# Reviewing a helical minibinder against a PilZ domain-containing protein

A tyrosine on a helix, offering both an aromatic face and a hydroxyl group, is the landmark of this site on a PilZ domain-containing protein from a Bacillota bacterium.

Target sequence: MEKRRFTRVPFRIETEITAGELKFKGEVKDLSLRGMCILTEHLLEIGTPVDILLSLTGKQSNLVIMLQGKVIRKDAESIAVYFDTVELDSFIHLKNIVAYNSTDPEKIMAEYIQGLAEIS

The starting minibinder, 94 residues long: NEEIEEELYRIVMSQFKKLFRDLDRLFDDYEEEKEELIELEQQGDDEDDEEIEEEIKQVDIMMEFVEFMMKQTKKEMKRFIKEFRKLMRQRRRQ

Predicted complex (target, then binder):
């Protein structure tokens, strides 16, 4: 995962990580179409498979992004996850989140189209 | 063949409609949250106002983001419709 491909998320997103029986909340530090960096005290081992649930939550509704991946790096207070599996609906939402803060939305769109081909 | 492609079109358009419905509901929820926070600000004392104002700013950011998502999703839908119409015109020429 390349650091230059991460986009900081400036808005409220609830993040829940599941690794086996361990379930915890974290803070999205950086996000891309292929991975994310999560601020957390739970410094999981590299290679640990994780399920990630990102939510934009309102009073009676939410928008849910479901991601599956593996830990590829750990730092003093964060972990980096590379995504293996993204549902189509989730990938559309992920693209919009990443594009929101991008200075080059056309580049994000090109990466999104390439990612769709890899998922199918 | 044309029947399969028309069915795919309906399925994809149904997914776009669901996405718009979900985004509309989320925006309405944030709008309601903002209204409630403004009411609390008007009823609260000066010590709570700073915390409430920060929450209002966060809800405004969420509403702006959801509007961005709706705009981008609409662009995706329009592109899909345009490409589908182009494909159907090419098939009718053959």
């Amino acid at each position: 995962m390349e650091k230059r491909r991460f986009t900081r998320v400036p808005f409220r997103i609830e993040t829940e990580i599941t690794a086996g029986e361990l379930k915890f909340k974290g803070e999205v530090k950086d996000l891309s179409l292929r991975g994310m960096c999560i601020l957390t005290e739970h410094l999981l081992e590299i290679g640990t498979p994780v399920d990630i649930l990102l939510s934009l939550t309102g009073k009676q509704s939410n928008l849910v992004i479901m991601l599956q991946g593996k830990v590829i790096r750990k730092d003093a207070e964060s972990i980096a996850v590379y995504f293996d599996t993204v549902e189509l609906d989730s990938f559309i939402h992920l693209k919009n989140i990443v594009a929101y803060n991008s200075t080059d939305p056309e580049k994000i769109m090109a990466e999104y189209i390439q990612g769709l081909a890899e998922i199918s | 063949n044309e029947e399969i492609e028309e069915e795919l079109y309906r399925i994809v358009m149904s997914q776009f409609k669901k996405l718009f419905r979900d985004l509309d509901r989320l925006f309405d929820d944030y709008e309601e949250e903002k209204e409630e926070l403004i009411e609390l600000e008007q009823q609260g004392d000066d010590e709570d106002d700073e915390e409430i104002e920060e929450e209002i700013k966060q809800v405004d950011i969420m509403m702006e983001f959801v509007e961005f998502m709706m705009k981008q999703t609409k662009k995706e839908m329009k592109r899909f419709i345009k490409e589908f119409r182009k494909l159907m015109r090419q098939r009718r020429r053959q």

That tyrosine, target Y100, ends a helical stretch that includes D89, I92, H93, K95 and N96. The site also takes in L56 on a strand, the loop from G58 to S61, and F11 and R12 on another loop.

All structures and changes in binding described here were predicted by computation, and none was measured. A script chose the mutations, and each mutant was made from the running best and compared with it. Mutations always refer to the binder.

## R79A

Replacing R79 in helix 2 with alanine was predicted to be harmless, ranking about level with the starting design. Neither version could be placed reliably on the target, so there were no contacts to show what the arginine had been doing. The mutation was not kept.

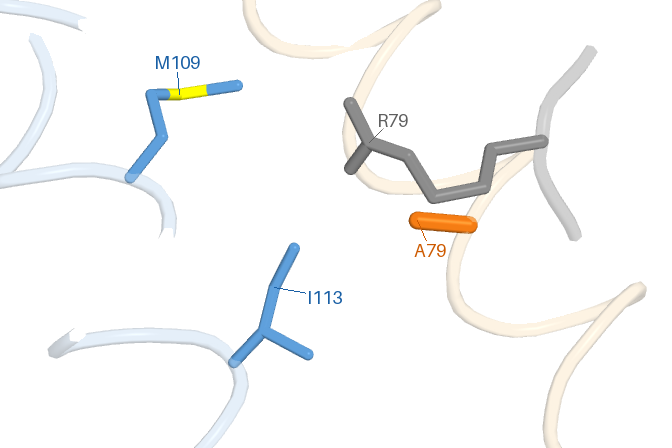
R79A is shown with the old side chain in gray, the new one in orange, and target M109 and I113 in blue. The close-ups each come from a single predicted structure, whose polar contacts are dashed; the description keeps to bonds found in a majority of the models.

## F68V

The F68V mutant ranked worse than the starting design. It exchanged an aromatic ring on helix 2 for a small, branched side chain that is generally less comfortable in helices. Either lost surface or a weaker helix could have mattered, but the binding mode was uncertain for both designs. F68 stayed.

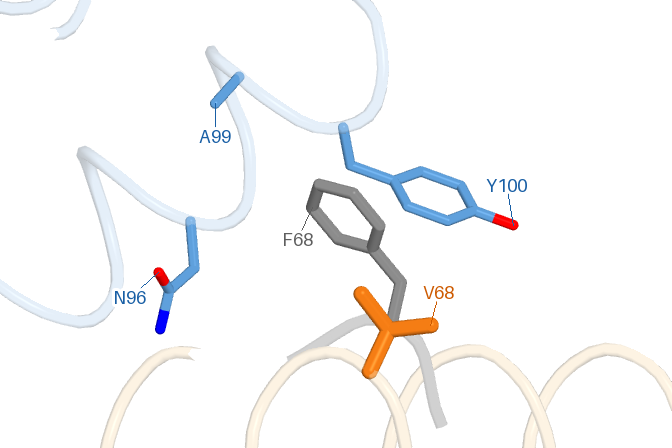
F68V appears beside target N96, A99 and Y100.

## Q72E

Q72E, also on helix 2, left the ranking essentially unchanged. Glutamate kept the shape of glutamine while adding a negative charge. The binder still had no well-defined position on the target, and the starting design remained the running best.

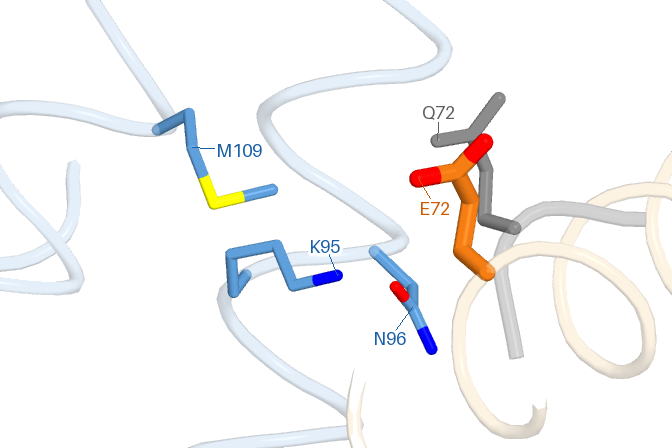
Target K95, N96 and M109 are drawn around Q72E.

## F65L

With F65L in helix 2, the binder ranked far better. It now took up a defined position, with L65 nestled against target F11, L56 and Y100. These residues come from a loop, a strand and a helix, and together form a hydrophobic patch. Leucine probably fitted there in a way that the larger, rigid phenylalanine ring could not. This mutant became the running best.

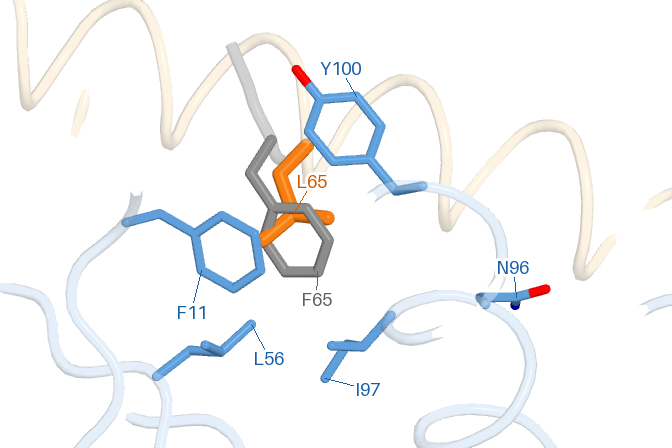
F65L is shown among target F11, L56, N96, I97 and Y100.

## R25L

On helix 1, R25L was predicted to be neutral. Arginine and leucine alike only grazed target S61. Elsewhere, binder E64 gained a hydrogen bond to target Y100 and L65 reached target I97, while binder M62 lost contact with target F11. The rearrangement brought no net advantage, and the mutation was dropped.

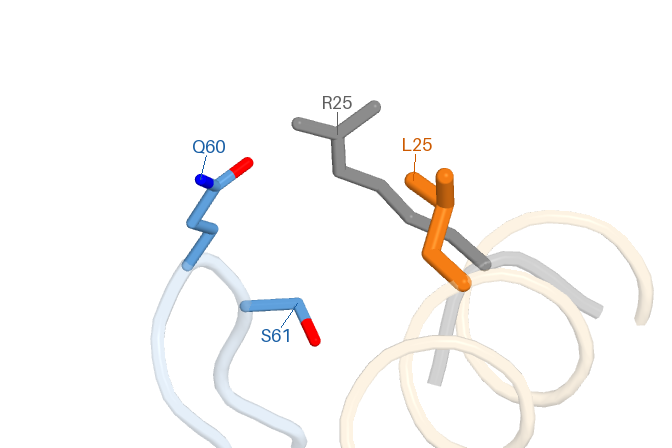
R25L is drawn with target Q60 and S61.

## L65S

L65S was predicted to be very harmful. Leucine had rested against target F11, L56 and Y100, whereas with serine the binder could no longer be placed with confidence. A small polar side chain presumably left the hydrophobic patch uncovered, so being smaller than phenylalanine was not enough. L65 was retained.

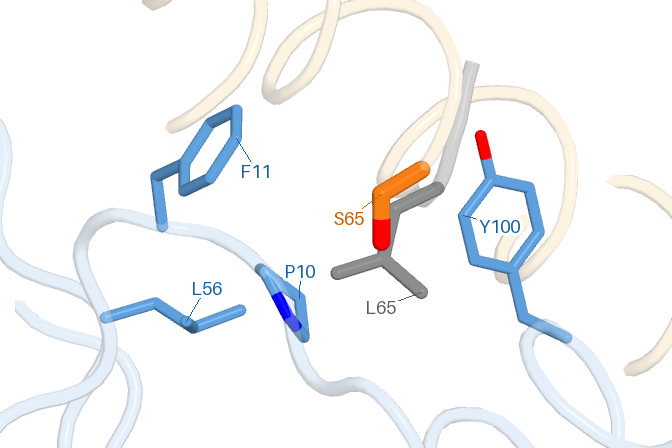
L65S appears with target P10, F11, L56 and Y100.

## R25I

Isoleucine in place of R25 ranked better than the running best. Like the arginine, it made only glancing contact with target S61, so the contacts did not explain the gain. Nor would removing the charge or adding hydrophobicity account for it alone, since leucine had done both without benefit. The running best became R25I+F65L.

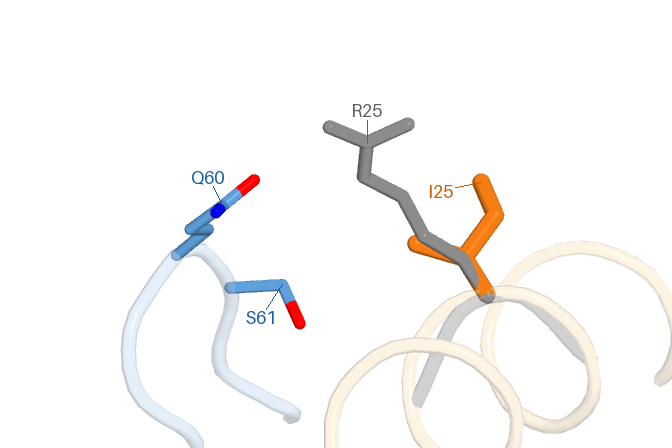
Target Q60 and S61 are shown alongside R25I.

## K18R

The conservative helix 1 mutation K18R made little difference to the ranking. Lysine had only brushed target D89, and the longer arginine formed a salt bridge with it. Binder Q15 also gained a hydrogen bond to D89, and binder E76 a salt bridge to target K95. Polar pairs must repay the cost of shedding water, which may be why these added so little. K18R was not carried forward.

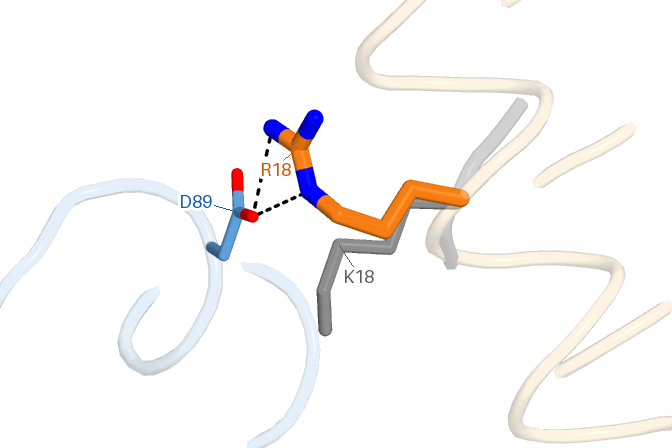
K18R is shown next to target D89.

## L19M

L19M, on helix 1, was predicted to be very helpful. Methionine lay against the same target residues as leucine had: D89, I92 and H93. In addition, binder F16 came into contact with target I92, and binder E76 formed a salt bridge with target K95.

The flexible, unbranched methionine may have let the binder settle more closely along the target helix. The salt bridge alone was an unlikely explanation, as it had also appeared with K18R. The running best became L19M+R25I+F65L.

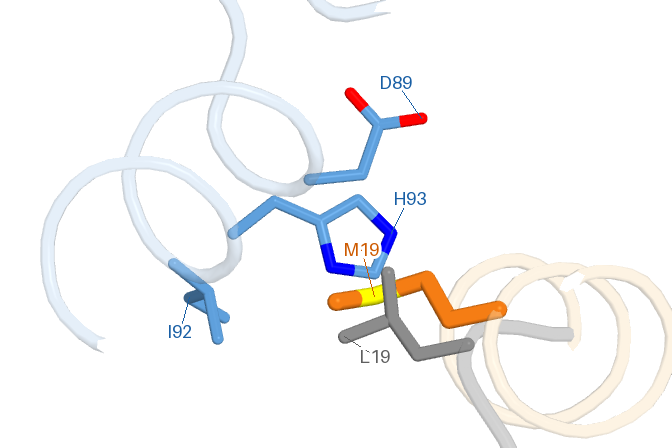
L19M is drawn with target D89, I92 and H93.

## E76F

The helix 2 mutant E76F ranked worse. Glutamate had lain against target I92 and Y112 while forming a salt bridge with K95 and a hydrogen bond with Y112. Phenylalanine preserved the packing but lost the polar interactions. This part of the target appeared to favor a carboxylate over extra hydrophobic bulk, and E76 stayed.

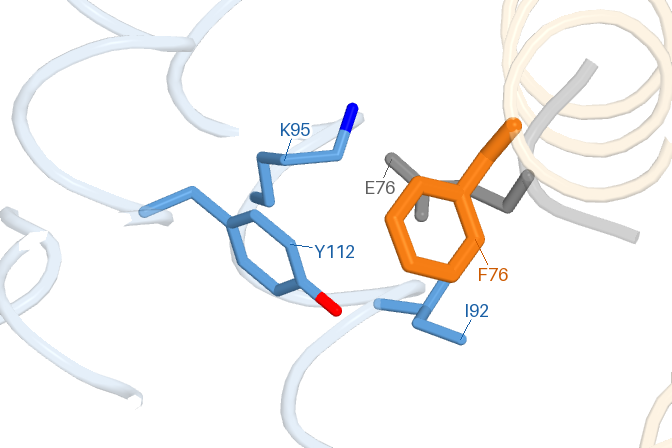
E76F appears beside target I92, K95 and Y112.

## L65Y

Tyrosine in place of L65 ranked far worse. It kept contact with target L56 and Y100, lost F11, and reached P10 and I97. It also made hydrogen bonds to target N101 and the backbone of I97, but the new interactions did not compensate.

Taken with phenylalanine and serine, this suggested that the patch suited a medium-sized aliphatic side chain, with aromatic rings too bulky and serine too small or polar. Leucine was kept.

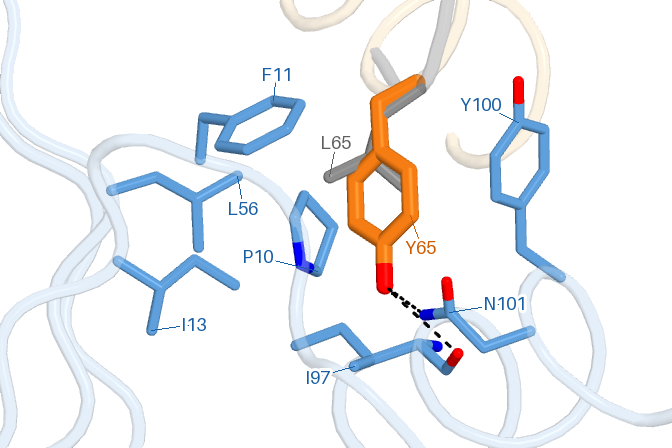
L65Y is shown among target residues including P10, F11, L56, I97, Y100 and N101.

## M19K

M19K was predicted to be strongly harmful. Methionine had fitted against target D89, I92 and H93, but lysine left the placement of the whole binder uncertain. The two side chains are similarly long and flexible, so the likely problem was burying a charge beside I92, even with the acidic D89 nearby. M19 remained.

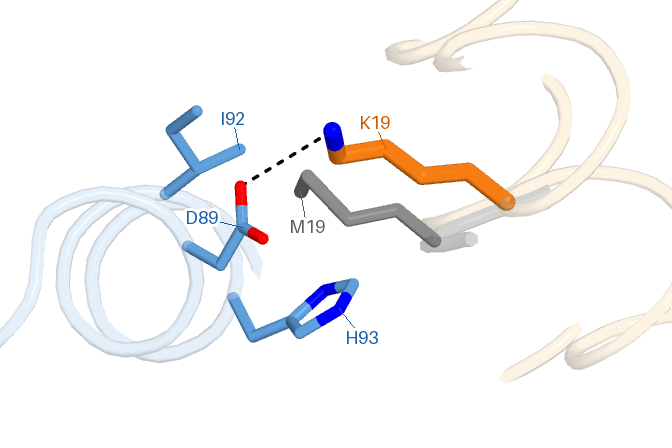
Target D89, I92 and H93 are drawn around M19K.

## E83M

Farther along helix 2, E83M was predicted to be harmless but no improvement. Neither glutamate nor methionine made lasting contact with the target, so the added hydrophobic surface apparently had no partner. The running best was unchanged.

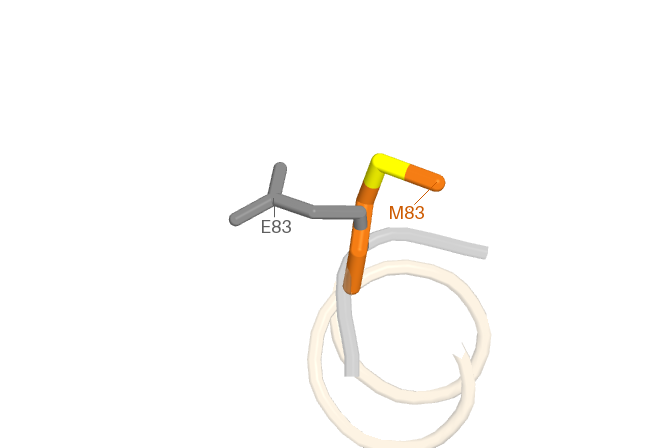
E83M is shown with no target residue close enough to be drawn.

## Q58E

Q58E ranked about level with the running best. The glutamine, on helix 2, had no consistent contact with the target, and glutamate only just reached target R12. The charges were complementary, but the encounter was probably too slight to matter. The mutation was not kept.

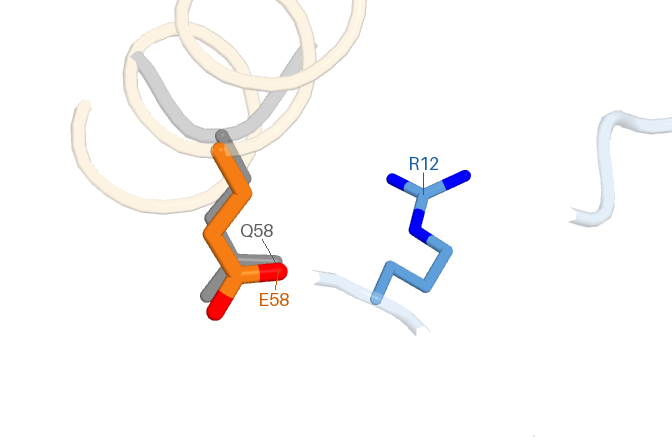
Q58E appears with target R12.

## E36S

Shortening E36 on helix 1 to serine was predicted to be harmless. The salt bridge to target K59 disappeared, and serine made no stable contact in its place. As with K18R, a charge pair had little effect on the ranking, perhaps because water could satisfy this loop lysine about as well. With nothing gained, E36 stayed.

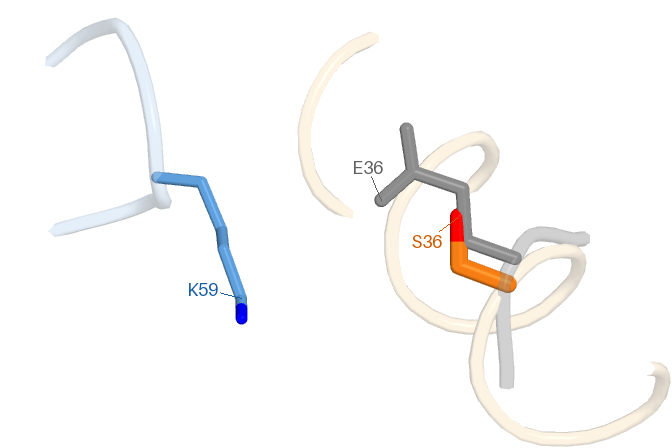
E36S is drawn beside target K59.

## F68Y

Adding a hydroxyl group through F68Y left the ranking about where it was. Phenylalanine had leaned on target N96, A99 and Y100, and tyrosine held on to N96 and Y100. Keeping the ring may have been what mattered. That would agree with the poorer result for valine, although valine was tried before the binder had a defined position. F68 was retained.

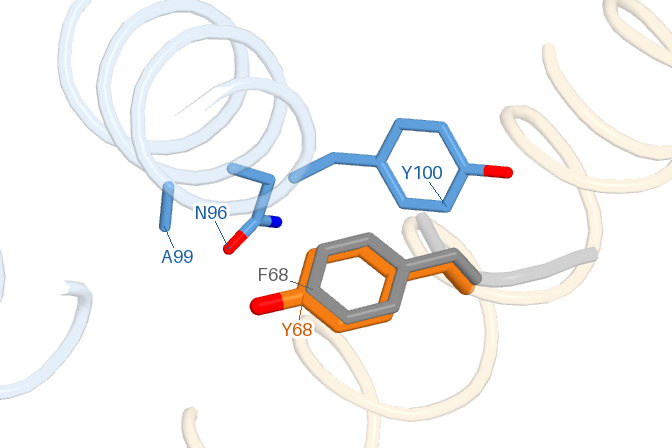
F68Y is shown with target N96, A99 and Y100.

## F16A

F16A, on helix 1, was predicted to be harmful. The ring had rested on target I92, whereas alanine made no lasting contact. The losses extended to helix 2: binder T73 gave up its hydrogen bond to target N96, and binder E76 lost both its packing and its hydrogen bond with target Y112. F16 may therefore have helped to position both helices, and it was kept.

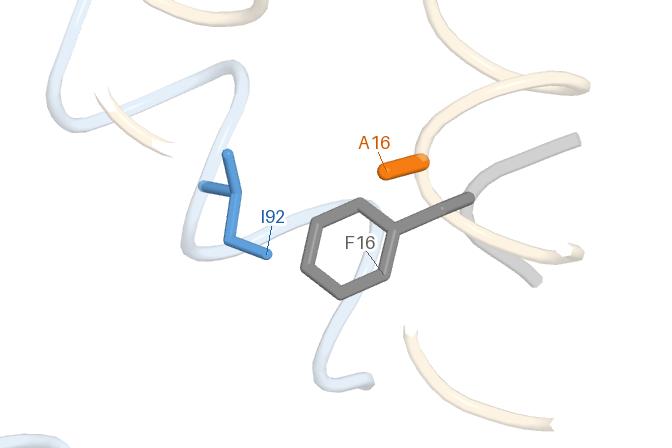
F16A appears next to target I92.

## The overall best: L19M+R25I+F65L

The best design carried L19M+R25I+F65L. It ranked far better than the start, and its interface was predicted with confidence.

Final sequence: NEEIEEELYRIVMSQFKKMFRDLDILFDDYEEEKEELIELEQQGDDEDDEEIEEEIKQVDIMMELVEFMMKQTKKEMKRFIKEFRKLMRQRRRQ

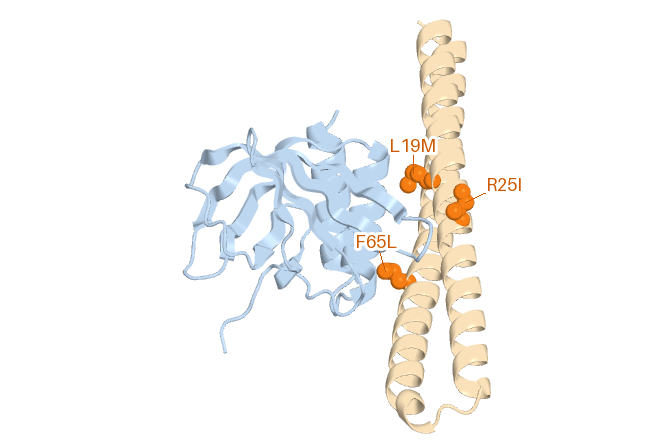
The final complex is shown with the target in pale blue, the binder in pale orange and the side chains of L19M+R25I+F65L as orange spheres.

## What this target wants from a binder

The predictions favored well-fitted hydrophobic side chains at two binder positions above all: leucine at 65, against target F11, L56 and Y100, and methionine at 19, against target D89, I92 and H93. In support, they favored phenylalanine at 16 over target I92, an aromatic ring at 68 beside target N96 and Y100, and glutamate at 76 for target K95 and Y112. Isoleucine was preferred at 25, for reasons the contacts did not reveal.

In the final model, binder L23, L26, M62 and M69 extended the hydrophobic surface, while binder D29 and Y30 hydrogen-bonded to the target backbone in the stretch from T57 to S61. These positions were never mutated, so their importance remained untested.

The predictions argued against aromatic rings or serine at 65, lysine at 19, small side chains at 16 or 68, and trading the carboxylate at 76 for a ring. Changes to the charged and polar residues at 18, 36, 58 and 83 made little difference. Overall, they favored getting the hydrophobic shapes to fit before adding salt bridges or hydrogen bonds.